# Shaping a helical minibinder against a HIT family protein

Let's begin with an arginine. It sits on a helix of our target, a HIT family protein from Aestuariimicrobium, carrying a positive charge in the company of two isoleucines. Nearby loops supply a proline, valines, a leucine and several acidic residues.

Here is the target: MSMEGCIFCRIVKGDVPAREVFRDDTAVAFLDLSPKSPGHTLVVPTTHTENLTSEPAGLALMADAVTTVARTITDRLGASGVTAQINSGAAAGQEVFHLHVHLIPRYQPGQSPRGGPDEMLTQLLGS

And here is our starting binder, 85 residues long: RRRRRRRRRRRALRRLRRIFRRLYRKYPGDLPELIRQFRTFFTYFLRYADFDIEEVGVEEFFNQSYESPDDFFEAFRRRIRRLLQ

In silico complex, binder last:
């Protein structure tokens, strides 16, 4: 898949808008548009790599970013845990072939933050 | 705010037109791939701009048969006109 046809590459470049939580030279993180829980975030490497087993090893390149975003979710949304999930390959349910880690916040009953995606973004950015 | 949402929707739809042109240049003889790639961007931008995917009829739009890139583009333009009302 070429970079021109990859929506996550365009988010990395800034050509496609996203509700961004984190950005550095290694990764961009942004809110999932169909979240499984409040604050469900995707982390993608800035280098296009198709999946978990592709070269270059994109997970290694963005490992610090994944950890940082998971901590931000815990600290700022009050999540009791975070599920980290990678669907590698079409057989595993991958639909966008640019490596991405799902960070899915888990909350105790009654602890889920209120509001929609704009409110989640505000809390995650600390403003 | 309704004004912020309206601006987001118009901007999203303008970007979809640009993306279509890029994909058309990338896949000039491969209509199925053009449609497949465009579906990803179309669905994303509609969700980002707070459109209701079921109300817009995204699945219905992409389940139709298209004979040419021009036929597909004309159908897209008609759908955009409706969404901007």
């Amino acid at each position: 898949m070429s970079m021109e046809g990859c929506i996550f590459c365009r988010i990395v470049k800034g050509d496609v808008p996203a509700r961004e939580v984190f950005r550095d030279d290694t990764a961009v993180a942004f809110l999932d548009l169909s979240p499984k829980s409040p604050g469900h975030t995707l982390v993608v490497p800035t280098t296009h790599t198709e999946n978990l087993t592709s070269e270059p090893a994109g997970l290694a390149l963005m490992a610090d970013a994944v950890t940082t975003v998971a901590r931000t979710i815990t600290d700022r949304l009050g999540a009791s845990g975070v599920t980290a999930q990678i669907n590698s390959g079409a057989a595993a349910g991958q639909e966008v072939f640019h490596l991405h880690v799902h960070l899915i916040p888990r909350y105790q009953p009654g602890q889920s933050p209120r509001g929609g995606p704009d409110e989640m973004l505000t809390q995650l950015l600390g403003s | 705010r309704r004004r912020r949402r309206r601006r987001r929707r118009r901007r999203a739809l303008r970007r979809l037109r640009r993306i279509f042109r890029r994909l058309y240049r990338k896949y000039p003889g491969d209509l199925p791939e053009l449609i497949r790639q465009f579906r990803t961007f179309f669905t994303y931008f509609l969700r980002y701009a707070d459109f209701d995917i079921e109300e817009v009829g995204v699945e219905e739009f992409f389940n139709q048969s298209y004979e040419s890139p021009d036929d597909f583009f004309e159908a897209f333009r008609r759908r955009i006109r409706r969404l901007l009302q």

All the structures and outcomes we discuss are computed predictions, with no experimental check behind them.

At the start, the binder's helix 1 meets target residues E4, R10, D15 and P17. Its helix 2 lays four aromatic side chains, F41, Y44, F45 and Y48, across target I7, I11, V16, P17 and L33. We compare each step with the baseline, meaning the best design so far.

## Helix 1 and the target's arginine

Step 1 is R22E. Against the target, this form is predicted to perform better than the baseline. On helix 1, R22 makes a salt bridge with target D15, but also lies close to the like charge of target R10. Glutamate pairs with R10 instead. Turning that repulsion into an attraction plausibly explains the gain, and we carry E22 forward.

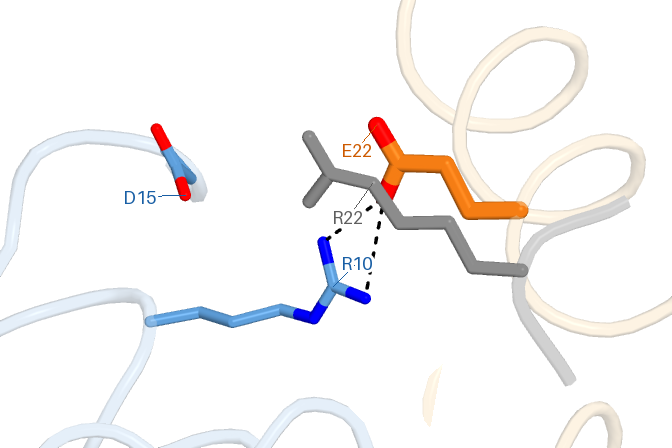
R22E beside target R10 and D15, with the old side chain in gray, the new one in orange and target residues in blue. Each close-up shows one of several predicted models, with close polar atoms joined by dashes; only those that persist from model to model count as bonds in the text.

## The aromatic face and its neighbors on helix 1

Step 2, K26W/F41V/Y48L, is expected to leave the binder less able to bind. W26 rests against target E4, which the lysine only grazed. On helix 2, however, F41 reached target G5, I7, R10 and V16, and valine keeps just I7. L48 holds target P17 and L33 but loses A18. The smaller side chains probably cover too little surface, though we cannot separate the three mutations. The baseline stands.

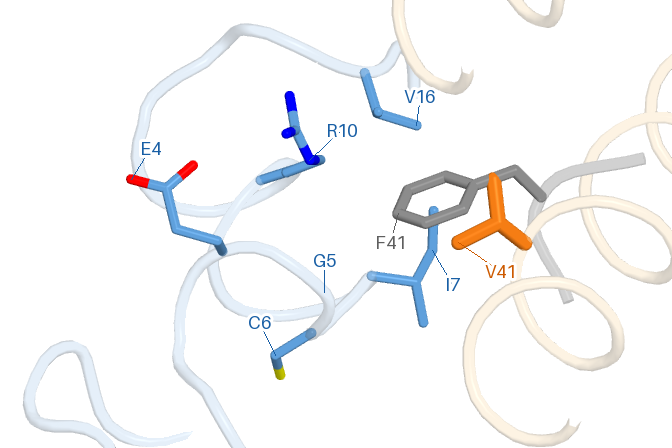
F41V, with target residues including G5, I7, R10 and V16.

Step 3, E22L/K26A/Y48R, gives a far weaker predicted binder than the baseline. It cannot be placed reliably on the target, so we can only ask what it gives up: the salt bridge to target R10, a glancing touch on E4, and a ring over P17, A18 and L33. Any of these may matter, and we keep the baseline.

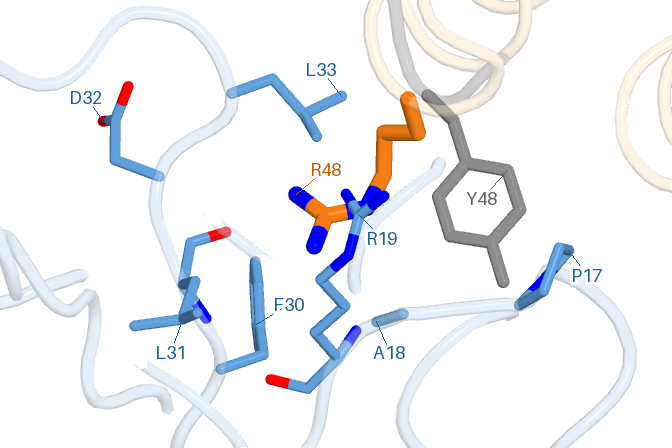
Y48R laid onto the earlier design's pose, near target P17, A18, R19 and L33.

For step 4, R4L/R15Q, the binding prediction is essentially no change. Both positions are on helix 1. Position 4 has no stable contact before or after. Q15 still lies against target P17, but lacks the arginine's hydrogen bond to the backbone of target D15. That bond may be worth little here. Neither mutation is kept.

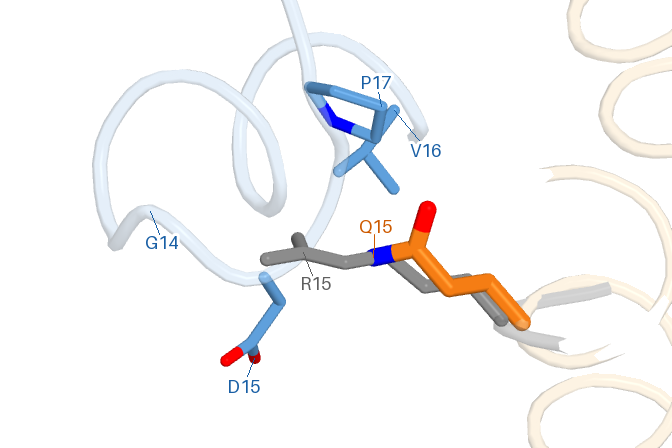
R15Q alongside target G14, D15, V16 and P17.

Step 5 is Y48K, and predicted affinity is sharply reduced. The tyrosine covered target P17, A18 and L33, whereas the lysine variant has no dependable bound arrangement. Because this mutation comes alone, we can assign the loss to position 48. A flexible, charged chain is presumably a poor substitute for a ring on that nonpolar patch. Y48 stays.

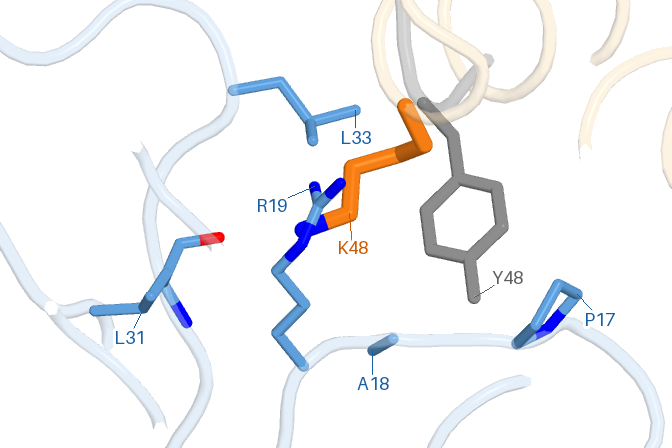
Y48K superimposed on the earlier design's pose, near target P17, A18, R19 and L33.

Step 6 sets T40I against the baseline, and predicted binding is stronger. Threonine and isoleucine both contact target I7 from helix 2, while the binder's neighboring F41 loses touch with target V16. The likely benefit is a better chemical match, with hydrocarbon replacing a hydroxyl beside a nonpolar target residue. I40 joins the baseline.

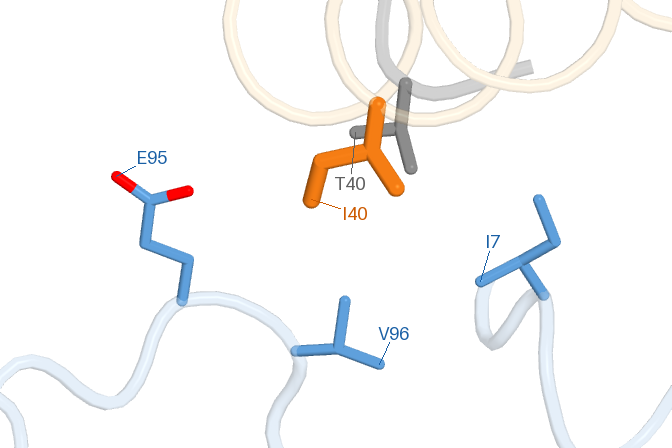
T40I with target I7, E95 and V96.

## The binder's framework and the middle of helix 2

In step 7, the F20I/S65P form is predicted to perform far better than the baseline. Neither position 20, on helix 1, nor position 65, in a loop, has a persistent target contact before or after. Elsewhere, binder I19 now meets target R10, and binder R15 comes off target P17. The contacts hardly explain so large a gain. Perhaps proline stiffens the loop, or isoleucine adjusts how the helices sit together. We keep both.

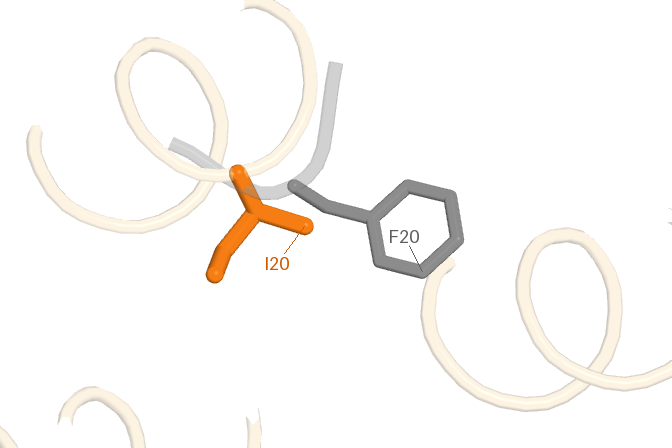
F20I, with no target residue near enough to be drawn.

Step 8, R36V/Y44L, is expected to leave the binder less able to bind. V36 gives up the arginine's light touch on target E95 and F97. Y44 spanned target I7, I11, V16 and L33 and hydrogen-bonded to the backbone of P17; leucine retains only I7. The whole binder shifts, with its I40 leaving target I7 and its F45 leaving target P17, while helix 1 picks up other contacts. This suggests that Y44 helps seat the binder, though R36V may contribute. We keep neither.

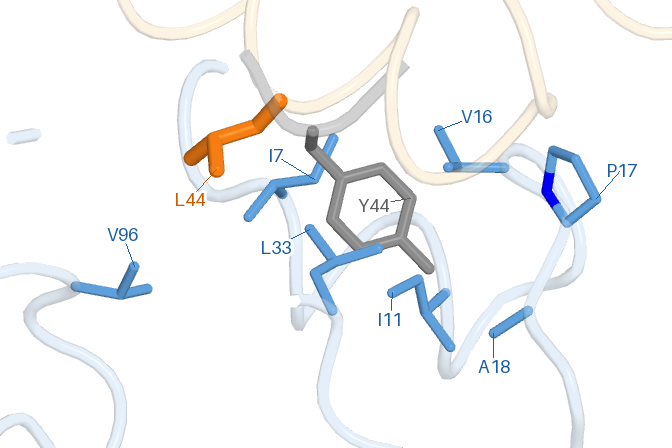
Y44L among target residues including I7, I11, V16, P17 and L33.

Step 9, I19F/I40Y/F41Y, is modelled as a much weaker binder than the baseline. F19 still contacts target R10, and Y40 still contacts target I7. Y41 trades target G5 for V16 and adds a hydrogen bond to R10. The backbone of binder Y48 also gains a hydrogen bond to target R19, while binder R15 loses its bond to target D15. Nothing here clearly accounts for the drop, although crowding or the cost of burying hydroxyls might. The baseline is unchanged.

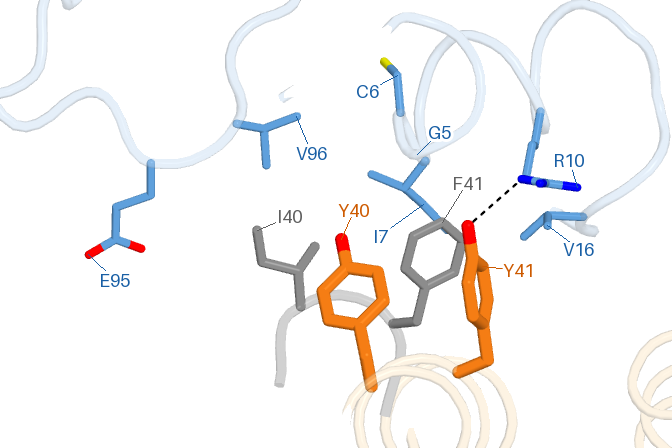
F41Y and I40Y near target G5, I7, R10, V16 and V96.

For step 10, A12I/P28R/F76L, the binding prediction is a gain. Positions 12 and 28 lie on helix 1 and position 76 on helix 4, and none engages the target consistently in either form. What appears is a contact between binder Y27 and target G5. Removing the adjacent proline could let that end of helix 1 settle, but we cannot single it out. All three go forward.

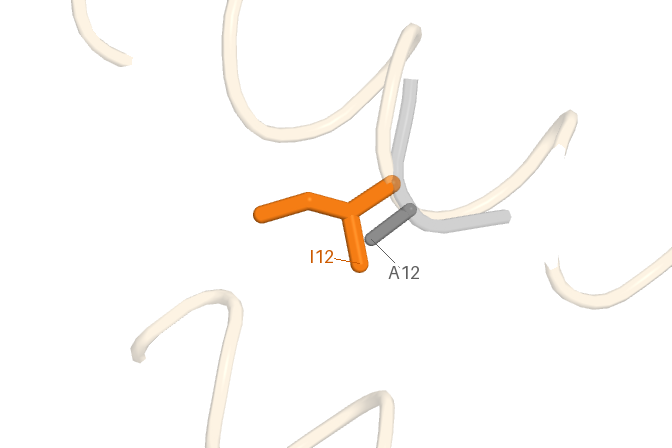
A12I, with no target residue within drawing range.

Step 11 is F45Y, and computed affinity is reduced. Both rings lie on target V16 and P17, and binder Q37 even gains contact with target G5, so the contacts offer no obvious cause. The only chemical difference is a hydroxyl, which may be poorly accommodated against this nonpolar pair. We retain F45.

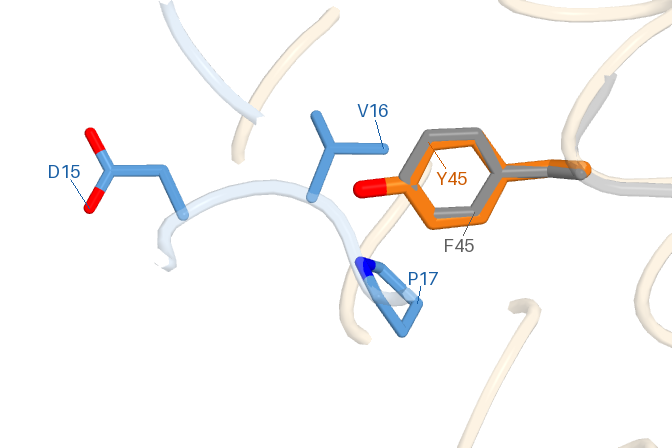
F45Y next to target D15, V16 and P17.

Step 12 sets Q37S/Y44V against the baseline, and predicted binding is far weaker. Position 37 stays marginal, brushing target G5 and now M1. V44 reaches target I7 and L33 but loses I11, V16 and the hydrogen bond to P17. Binder L23 and K26 gain contact around target E4, while binder Y27 releases target G5 and binder R36 releases target E95 and F97. As in step 8, shrinking Y44 is the likeliest cause, though again it is not isolated. The baseline stands.

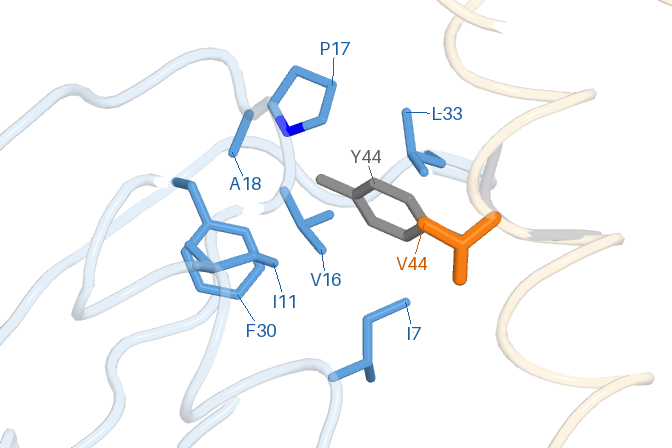
Y44V with target residues including I7, I11, V16, P17 and L33.

## Helix 4

In step 13, the E74R form is predicted to perform on a par with the baseline. This reverses a charge on helix 4, but neither side chain has a regular partner on the target, which probably explains the indifference. E74 remains.

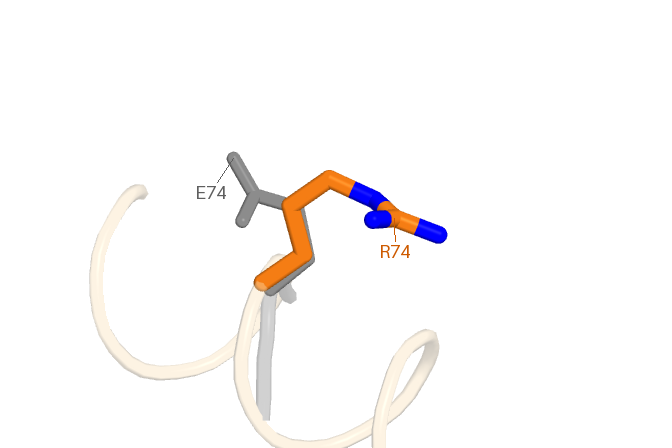
E74R, with no target residue close enough to appear.

## Where both helices meet the target's N-terminal stretch

Step 14, Y27H/F41I/F45H, is expected to leave the binder less able to bind. H27 loses target G5 and only skims M1. I41 loses target R10 and just grazes G5 and I7, while H45 keeps target V16 without P17. Binder R15 and L23 gain contacts, apparently too little to offset the thinner packing at all three positions. We keep none of these mutations.

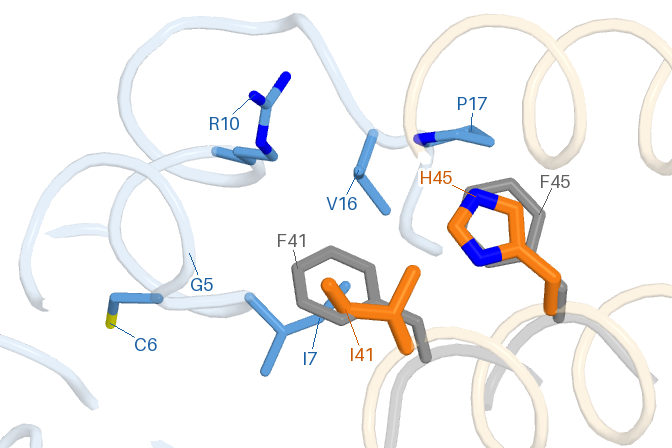
F41I and F45H beside target G5, I7, R10, V16 and P17.

Step 15, E22D/L23P/F45L, gives a far weaker predicted binder than the baseline. Aspartate keeps the negative charge but is shorter, and the salt bridge to target R10 disappears. P23 loses leucine's faint contacts with target E4, G5 and R10, and proline may also distort helix 1. L45 holds target P17 but drops V16. Each could contribute, and the baseline stays.

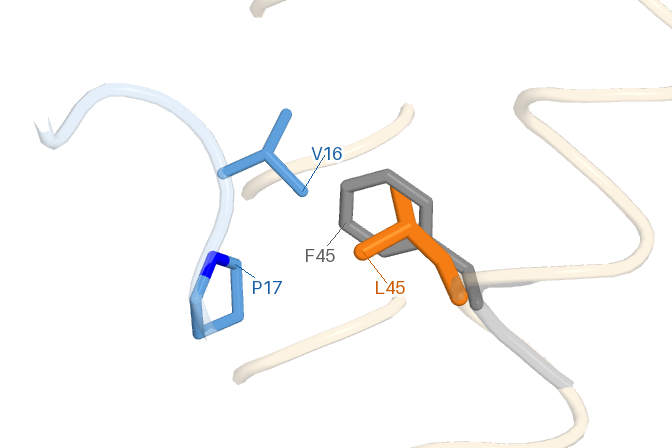
F45L with target V16 and P17.

For step 16, Y27L/Q37M, the binding prediction is little or no change. Where Y27 rested on target G5, leucine merely brushes S2, E4 and G5. Meanwhile, M37 settles on target M1 and G5, improving on glutamine's faint touch. Target E4 gains a salt bridge with binder K26 and a contact with L23, but also lies near the like charge of binder E22. These effects may cancel, and neither mutation is adopted.

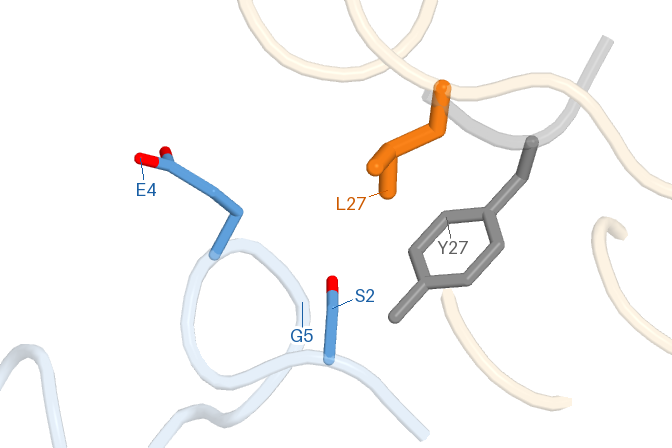
Y27L near target S2, E4 and G5, with the old binder laid onto the new pose.

## The interface as a whole

Our best design is the one from step 10, combining A12I/F20I/R22E/P28R/T40I/S65P/F76L. It is predicted to bind far better than the starting binder, and its interface is modelled with confidence.

Its sequence is: RRRRRRRRRRRILRRLRRIIRELYRKYRGDLPELIRQFRIFFTYFLRYADFDIEEVGVEEFFNQPYESPDDFFEALRRRIRRLLQ

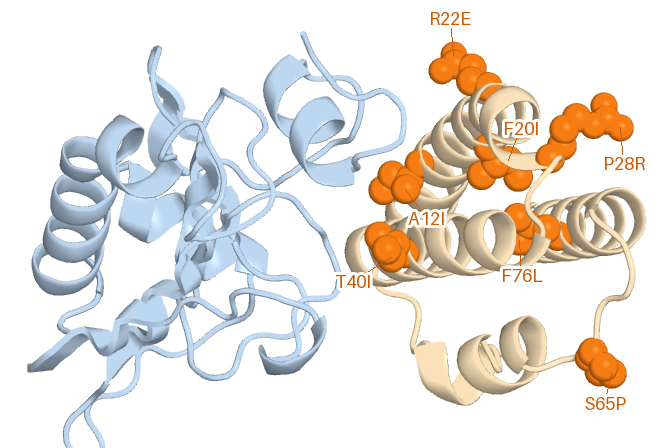
The whole final complex, with the target in pale blue, the binder in pale orange and side chains that differ from the start as orange spheres.

So what does this target want? The predictions favor an aromatic face on helix 2: F41 over target G5, I7 and R10; Y44 across target I7, I11, V16 and L33, with a hydrogen bond to the P17 backbone; F45 on target V16 and P17; and Y48 on target P17, A18 and L33. Single mutations support F45 and Y48, while the case for F41 and Y44 rests on combinations.

Around that face, they favor glutamate at binder position 22 to pair with target R10, and nonpolar isoleucine at position 40 against target I7 and V96. They also favor F20I/S65P and A12I/P28R/F76L as groups, so residues without direct contacts deserve our attention too.

They disfavor lysine at position 48 and an added hydroxyl at 45. With less certainty about the individual causes, they also argue against shrinking the helix 2 rings, putting tyrosines at 40 and 41, shortening or removing the acid at 22, and placing proline at 23.